# Substitutions in a minibinder against a bacterial GIY-YIG nuclease family protein

A tryptophan ends the chain of the target, a bacterial GIY-YIG nuclease family protein. With nearby phenylalanines and leucines, it forms a hydrophobic site bordered by glutamates. The starting design against this site is an 83-residue minibinder.

Target sequence: MPQHEYFVYIMASSTGTLYVGVTSNLEKRVVEHQQGLIEGFTKKYGCNKLIYFEQTSDVRSALEREKQIKNWRREKKQNLLKTLNPQWKDLSLEW

Starting design: MAQRYLMRGYRLFRRALERAEDEETRRVISRIRESFIEEAPALIRSGEASVASIRRLLRKKRRELRKYAPSAVAESEAEEAAQ

A model of the two together, with the target as the first chain:
């Protein structure tokens, strides 16, 4: 069986708008967001910075975590980032 | 920030798997990687994630990997030292 790899991630705009997503290929998905190739929320609001990601090998865990984080109030998403990336640095610049 | 050490872990295992020269080495690297991707989110979800705890986890995984992926480990250590 091929190795399964899933990422739950958060993109941010320059004004602080947050988008939560899930993907099996994080680098490709982030580039697609940055190039405006994905219609919808991230394109509309310019969510081009990758500020957070988590890996898992289990798709159900990834989908449940994405849903969980999406449903958090903004303050709770910010509390996660306070520990992990308090300056909201763009992680894609460190590939 | 703690996320930087998680990013270094991501790159470390990607490089280690890309450079594995045989299937047994690849299997060992994959097993160590699976333990990292289980342990790191557990620290986050339990509220125990910090710069210190994530850095400690990454350094533990580097020690486990060194025999199997020495060039990837050396690069990971150099990236941390340049910080």
């Amino acid at each position: 069986m091929p190795q399964h790899e899933y990422f739950v991630y958060i993109m941010a705009s320059s004004t602080g708008t947050l988008y939560v997503g899930v993907t099996s290929n994080l680098e490709k998905r982030v580039v697609e967001h940055q190039q405006g190739l994905i219609e919808g929320f991230t394109k509309k609001y310019g969510c081009n910075k990758l500020i957070y990601f988590e890996q898992t090998s289990d798709v159900r865990s990834a989908l449940e975590r994405e849903k969980q984080i999406k449903n958090w109030r903004r303050e709770k998403k910010q509390n996660l980032l306070k520990t992990l990336n308090p300056q909201w640095k763009d992680l894609s610049l460190e590939w | 920030m703690a996320q930087r050490y998680l990013m270094r872990g991501y790159r470390l295992f990607r490089r280690a798997l890309e450079r594995a020269e045989d299937e047994e080495t690849r299997r060992v690297i994959s097993r160590i990687r699976e333990s990292f991707i289980e342990e790191a989110p557990a620290l986050i979800r339990s509220g125990e994630a910090s710069v210190a705890s994530i850095r400690r986890l990454l350094r533990k995984k580097r020690r486990e990997l060194r025999k199997y992926a020495p060039s990837a480990v050396a690069e990971s250590e150099a990236e941390e030292a340049a910080q």

All structures are predicted, and every effect comes from comparing computed interfaces, not from measurement.

Binder helix 1 lies against target Phe53, Leu84, Leu91 and Trp95, while helix 2 meets the more polar target stretch from Glu54 to Ser57. Each step alters the running best, initially the starting design.

## Leu6 to Lys

Changing Leu6 to Lys in helix 1 is predicted to diminish binding. The leucine only grazes target Phe53 and Leu84, whereas the lysine rests against Phe53 and hydrogen-bonds to its backbone. Elsewhere, binder Gln3 gains contact with target Asn85, and binder Ile37 leaves target Ser57. The cost of placing a charge among hydrophobic groups may outweigh the new bond. Leu6 stays.

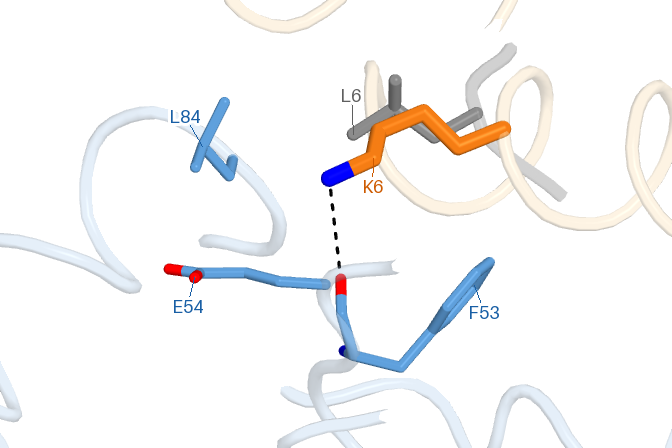
Leu6 to Lys, with the old side chain gray, the new one orange, and target Phe53, Glu54 and Leu84 blue. The close-ups each come from a single predicted structure, whose polar contacts are dashed; some don't hold up in repeat predictions, and the text doesn't count them.

## Ile37 to Leu and Ile44 to His

With Ile37 to Leu and Ile44 to His in helix 2, the design is far less likely to bind, by the model. Ile37 originally lies along target Gln55, Thr56 and Ser57, and Ile44 against target Leu84. The variant cannot be placed reliably. Polar histidine may be a poor partner for leucine, but neither substitution is isolated, and both are dropped.

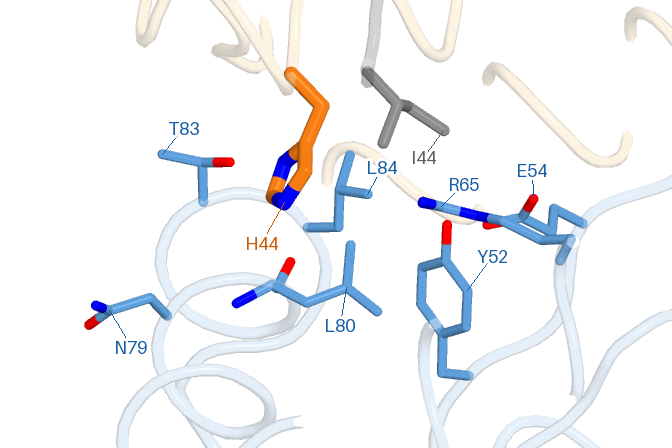
Ile44 to His, with target residues including Tyr52, Leu80 and Leu84.

## Arg33 to Lys and Arg45 to Ile

Predicted affinity is much lower after Arg33 to Lys and Arg45 to Ile. These helix 2 arginines form salt bridges with target Glu5 and Glu54, respectively. Disturbed charge pairing could contribute, although the variant has no dependable bound arrangement to inspect. Both arginines are retained.

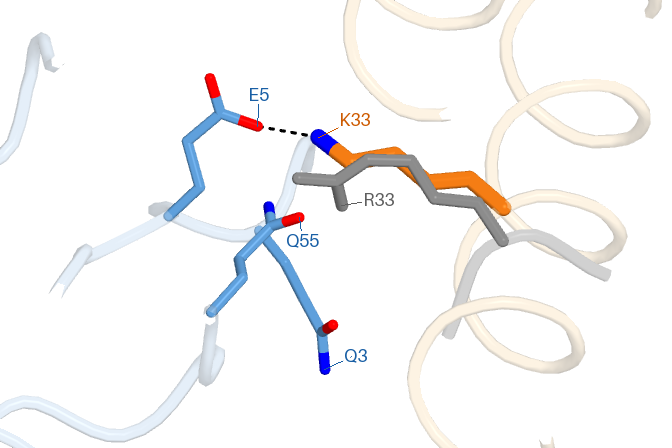
Arg33 to Lys, with target Gln3, Glu5 and Gln55.

## Arg14 to Lys and Glu34 to Gln

Together, Arg14 to Lys and Glu34 to Gln are predicted to boost binding. In helix 1, Lys14 preserves the salt bridge to target Glu27, and binder Tyr10 gains a hydrogen bond to that glutamate. In helix 2, Glu34 only brushes target Gln3, while Gln34 hydrogen-bonds to target Ser57. The added bonds plausibly explain the gain, which belongs to the pair. Both enter the running best.

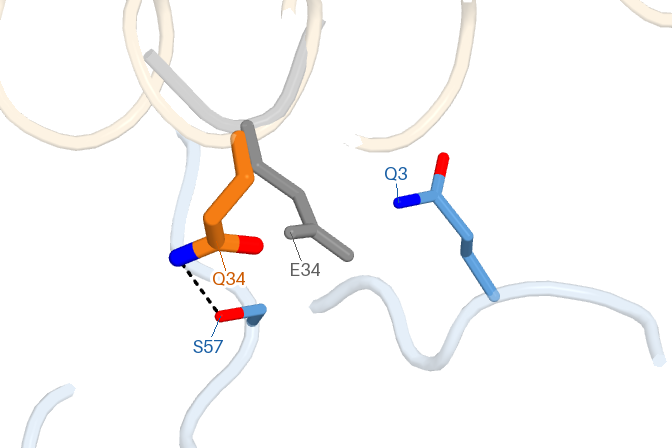
Glu34 to Gln, with target Gln3 and Ser57.

## Ala2 to Gln

The substitution Ala2 to Gln, at the start of helix 1, makes predicted binding much weaker. Alanine sits against target Leu84, and their backbones share a hydrogen bond. Glutamine still touches Leu84 but bonds to the backbone of target Thr83 instead. Binder Met1 also loses target Asn85 and Leu91, and binder Tyr10 loses its bond to target Glu27, suggesting that the longer side chain shifts the helix. Ala2 is kept.

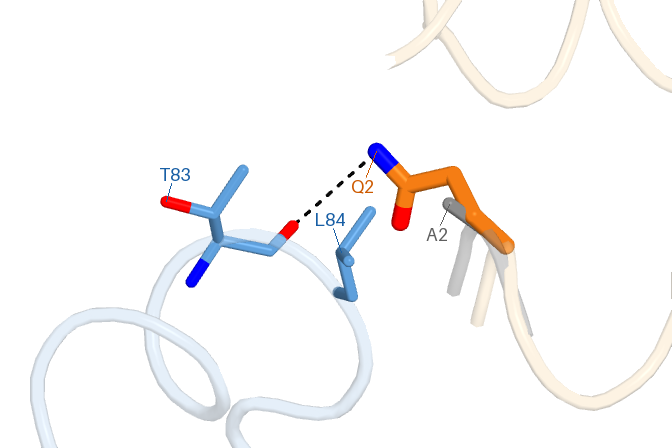
Ala2 to Gln, with target Thr83 and Leu84.

## Arg11 to Tyr and Arg33 to Tyr

The calculation strongly disfavors Arg11 to Tyr combined with Arg33 to Tyr. In the running best, Arg11 of helix 1 lies against target Trp95 and hydrogen-bonds to the backbone of target Glu94, while Arg33 pairs with target Glu5. Removing positive charge near these acidic residues may be costly, but the variant's placement is too uncertain to tell. Neither tyrosine is adopted.

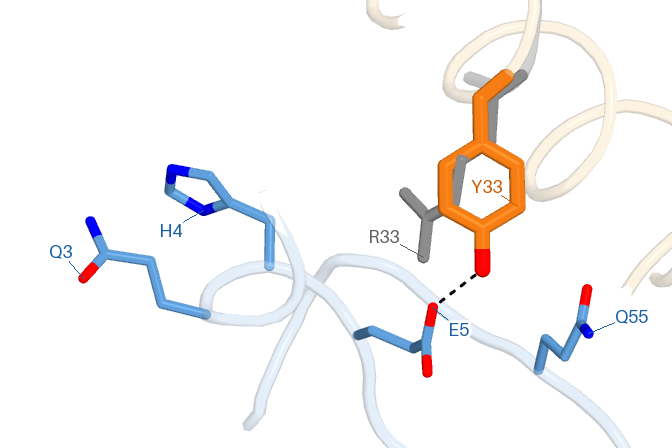
Arg33 to Tyr, with target Gln3, His4, Glu5 and Gln55.

## Ala2 to Gly and Met7 to Phe

Ala2 to Gly and Met7 to Phe, both in helix 1, sharply lower predicted affinity. Glycine keeps the backbone bond to target Leu84 but loses the packing against it. Phenylalanine keeps methionine's contacts with target Phe53, Glu94 and Trp95, but not Leu91. Binder Tyr10 loses its bond to target Glu27, and binder Arg11 leaves target Trp95. Glycine's flexibility, the rigid ring or both may unseat the helix. The pair is discarded.

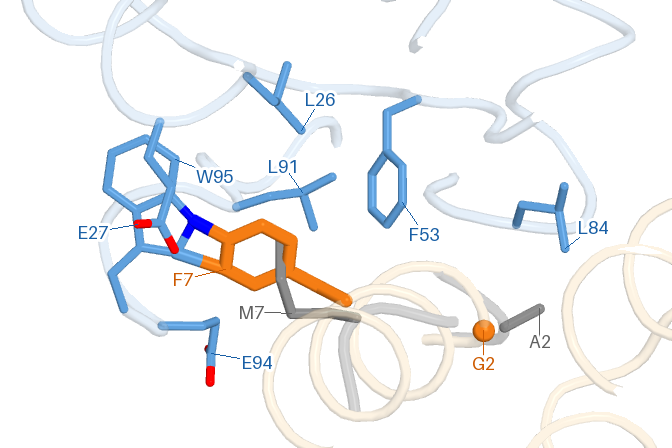
Met7 to Phe and Ala2 to Gly, with target residues including Phe53, Leu84, Leu91 and Trp95.

## Arg4 to Lys and Arg33 to Leu

By the model, Arg4 to Lys with Arg33 to Leu makes binding far less likely. Arg4 in helix 1 forms a salt bridge with target Glu94, as Arg33 does with target Glu5. Lysine conserves the charge and leucine removes it, but without a reliable complex the cause is unresolved. The running best stands.

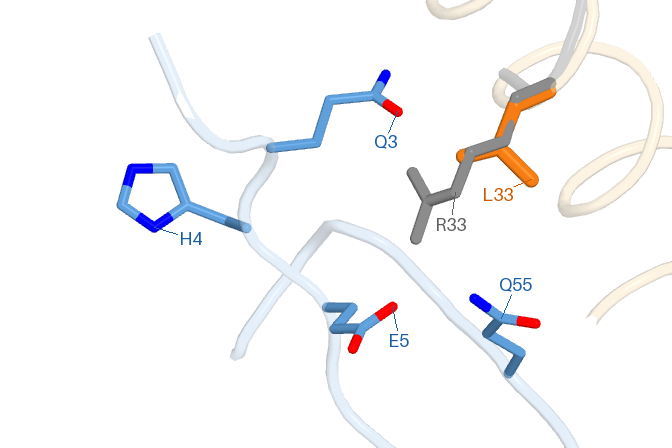
Arg33 to Leu, overlaid on the earlier design's pose, with target Gln3, His4, Glu5 and Gln55.

## Arg33 to Ile and Gln34 to Lys

Predicted binding is much weaker with Arg33 to Ile and Gln34 to Lys. These neighbors in helix 2 originally supply the salt bridge to target Glu5 and the hydrogen bond to target Ser57. The variant finds no convincing position on the target, so its contacts are unknown, and it is set aside.

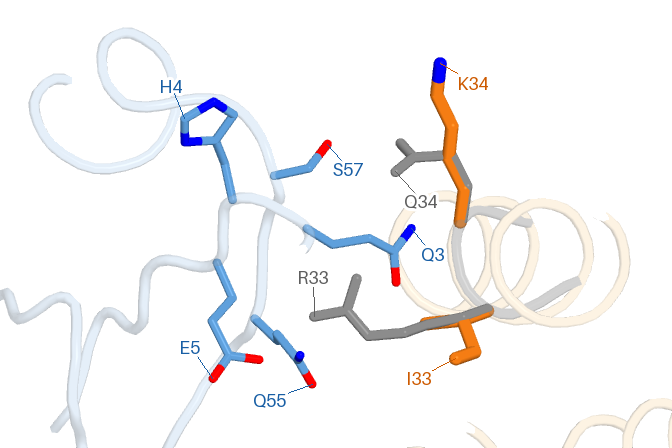
Arg33 to Ile and Gln34 to Lys, overlaid on the earlier design's pose, with target residues including Glu5, Gln55 and Ser57.

## Gln3 to Met

Changing binder Gln3 to Met in helix 1 gives higher predicted affinity. Both residues contact target Tyr52, Leu84, Asn85 and Leu91 and make a backbone hydrogen bond with Leu84. Methionine gives up glutamine's bond to the backbone of target Phe53 and instead nestles against that residue. A flexible nonpolar chain apparently suits this largely hydrophobic pocket better than an amide. Met3 is carried forward.

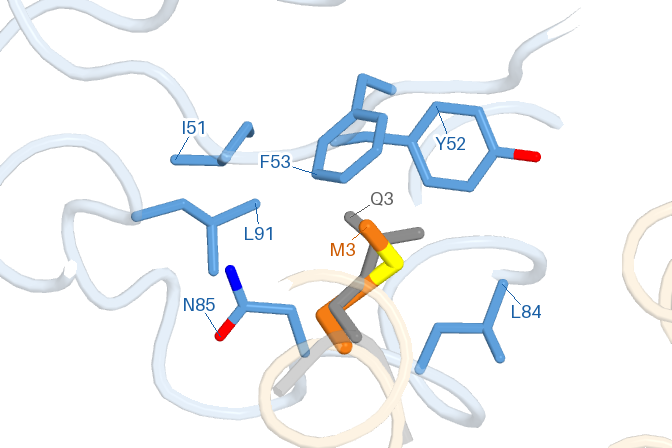
Gln3 to Met, with target residues including Tyr52, Phe53, Leu84 and Leu91.

## Arg26 to Asn

Arg26 to Asn leaves predicted binding essentially unchanged. Neither side chain makes a persistent target contact from this helix 2 position, which fits the outcome. The running best keeps Arg26.

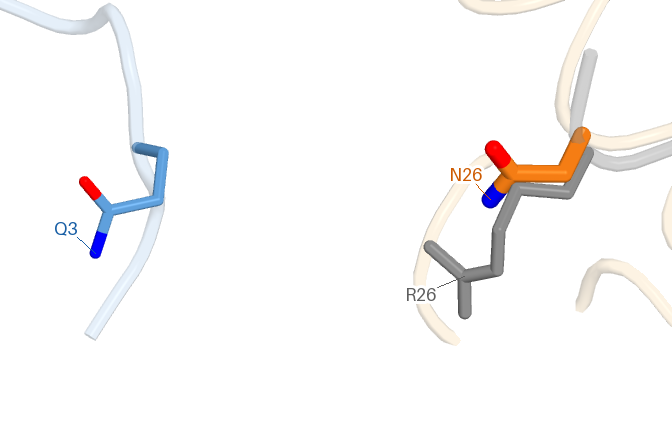
Arg26 to Asn, with target Gln3.

## Ala2 to Leu and Arg33 to Ser

The combination of Ala2 to Leu and Arg33 to Ser is predicted to diminish binding greatly. No trustworthy complex emerges. Leucine may crowd the place where alanine meets target Leu84, and serine cannot form a salt bridge with target Glu5, but this step does not separate the effects. Neither is kept.

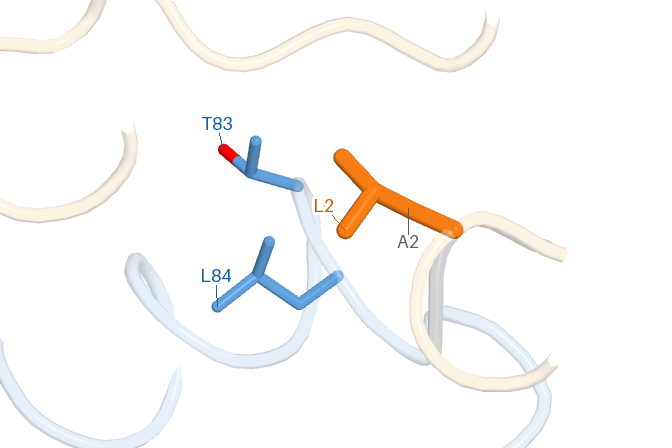
Ala2 to Leu, with target Thr83 and Leu84.

## Met1 to Tyr and Leu17 to Val

After Met1 to Tyr and Leu17 to Val, predicted affinity is about the same. At the binder's N-terminus, tyrosine covers target Asn85, Lys89 and Leu91, as methionine does. Position 17 in helix 1 has no lasting target contact with either side chain. The running best is unchanged.

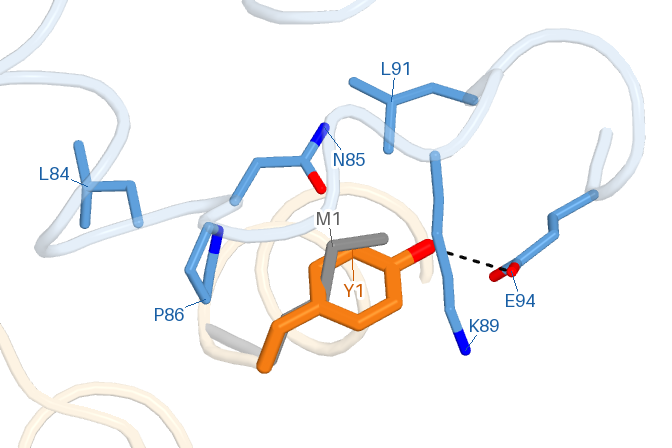
Met1 to Tyr, with target residues including Asn85, Lys89 and Leu91.

## Ala2 to Pro and Arg33 to Ile

Ala2 to Pro with Arg33 to Ile is heavily disfavored by the calculation. Proline still touches target Leu84 but loses the backbone hydrogen bond, consistent with its lack of an amide hydrogen. Ile33 loses the salt bridge to target Glu5 and finds no steady replacement. Either loss could contribute, and both substitutions are dropped.

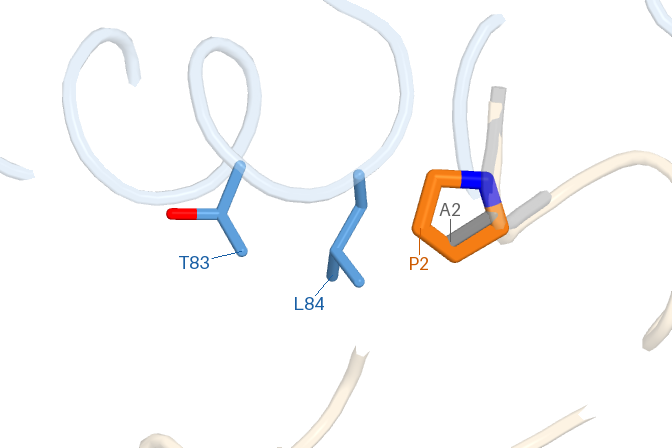
Ala2 to Pro, with target Thr83 and Leu84.

## Arg45 to Lys

With Arg45 to Lys, the design is about as likely to bind, by the model. Lysine remains against the like-charged target Arg65 but no longer pairs with target Glu54. That salt bridge therefore seems to add little, at least while the position stays positive. Arg45 remains.

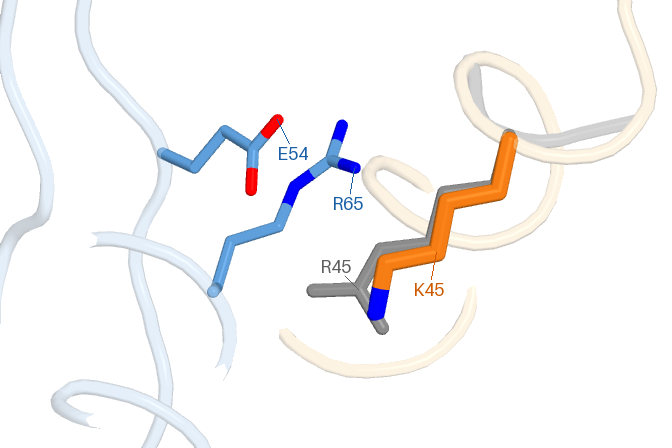
Arg45 to Lys, with target Glu54 and Arg65.

## Met1 to Ile

Met1 to Ile weakens predicted binding. Isoleucine retains contact with target Asn85 but loses Lys89 and Leu91. Its shorter, branched side chain probably lacks the reach that methionine and tyrosine share. The running best keeps Met1.

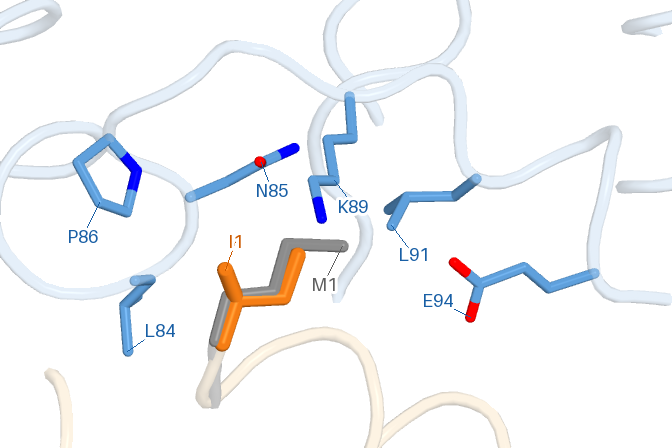
Met1 to Ile, with target residues including Asn85, Lys89 and Leu91.

## Glu21 to Lys and Pro41 to Asn

The calculation favors Glu21 to Lys together with Pro41 to Asn. Proline scarcely reaches target Gln55, whereas asparagine hydrogen-bonds to its backbone, although binder Ile37 loses contact with target Thr56. Removing proline may also steady helix 2. Binder position 21, in a loop, has no stable target contact before or after, but an effect of its charge reversal cannot be excluded. Both join the running best.

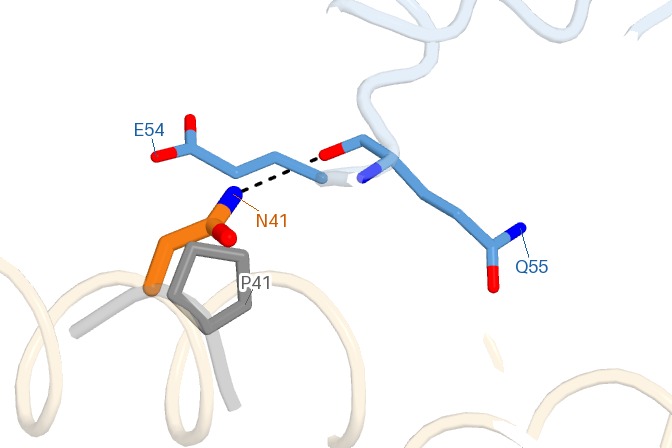
Pro41 to Asn, with target Glu54 and Gln55.

## Arg4 to Gln and Arg33 to Ser

Predicted binding holds about level with Arg4 to Gln and Arg33 to Ser. Gln4 replaces the salt bridge to target Glu94 with a hydrogen bond, and Ser33 loses the bridge to target Glu5 without finding a new partner. Neither bridge appears essential in this background. This points toward binder Leu2 as the liability in the earlier Ser33 variant, although the design has since changed. The pair is not carried forward.

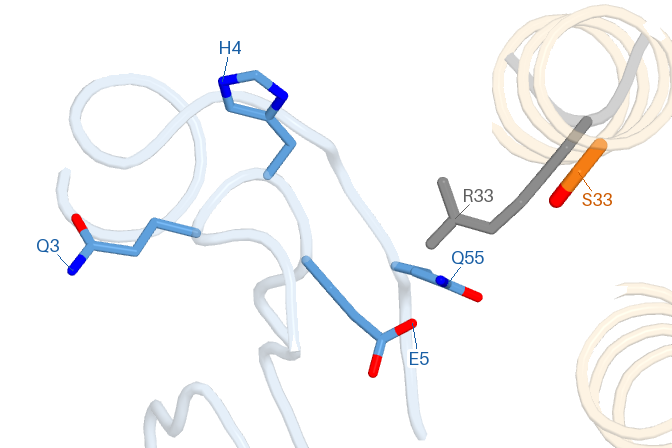
Arg33 to Ser, with target Gln3, His4, Glu5 and Gln55.

## The resulting design

The overall best carries Gln3 to Met, Arg14 to Lys, Glu21 to Lys, Glu34 to Gln and Pro41 to Asn. Its predicted binding is much stronger than that of the starting design, and its interface is modelled with confidence.

Final sequence: MAMRYLMRGYRLFKRALERAKDEETRRVISRIRQSFIEEANALIRSGEASVASIRRLLRKKRRELRKYAPSAVAESEAEEAAQ

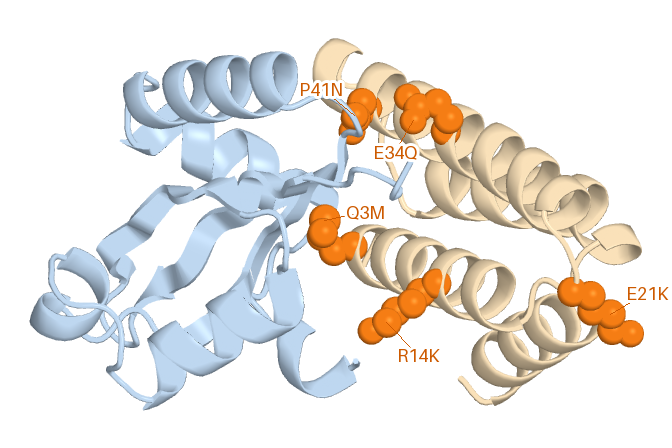
The whole final complex, with the target pale blue, the binder pale orange and side chains that differ from the start as orange spheres.

## What the target wants from a binder

The predictions favor a closely fitted, nonpolar binder N-terminus against target Phe53, Leu84 and Leu91. Binder position 1 prefers a far-reaching side chain, methionine or tyrosine, over isoleucine. Position 2 does best with alanine, the only residue tried that is seen both to pack against target Leu84 and to bond to its backbone. Position 3 prefers methionine to glutamine. Binder Met7, Tyr10 and Arg11 extend this surface over target Trp95, though none is tested alone.

Around that core, the favored designs offer polar partners: binder Tyr10 and Lys14 for target Glu27, binder Gln34 for target Ser57, and binder Asn41 for the backbone of target Gln55. The evidence for these comes from paired substitutions. The salt bridges from binder positions 4, 33 and 45 appear dispensable in some backgrounds, although most pairs that replace Arg33 fare very poorly.

The predictions argue against lysine at binder position 6 and against replacing Ala2. Less conclusively, because each comes with a second substitution, they discourage aromatic rings at positions 7 and 11, isoleucine at position 45, and exchanging Ile37 and Ile44 for leucine and histidine.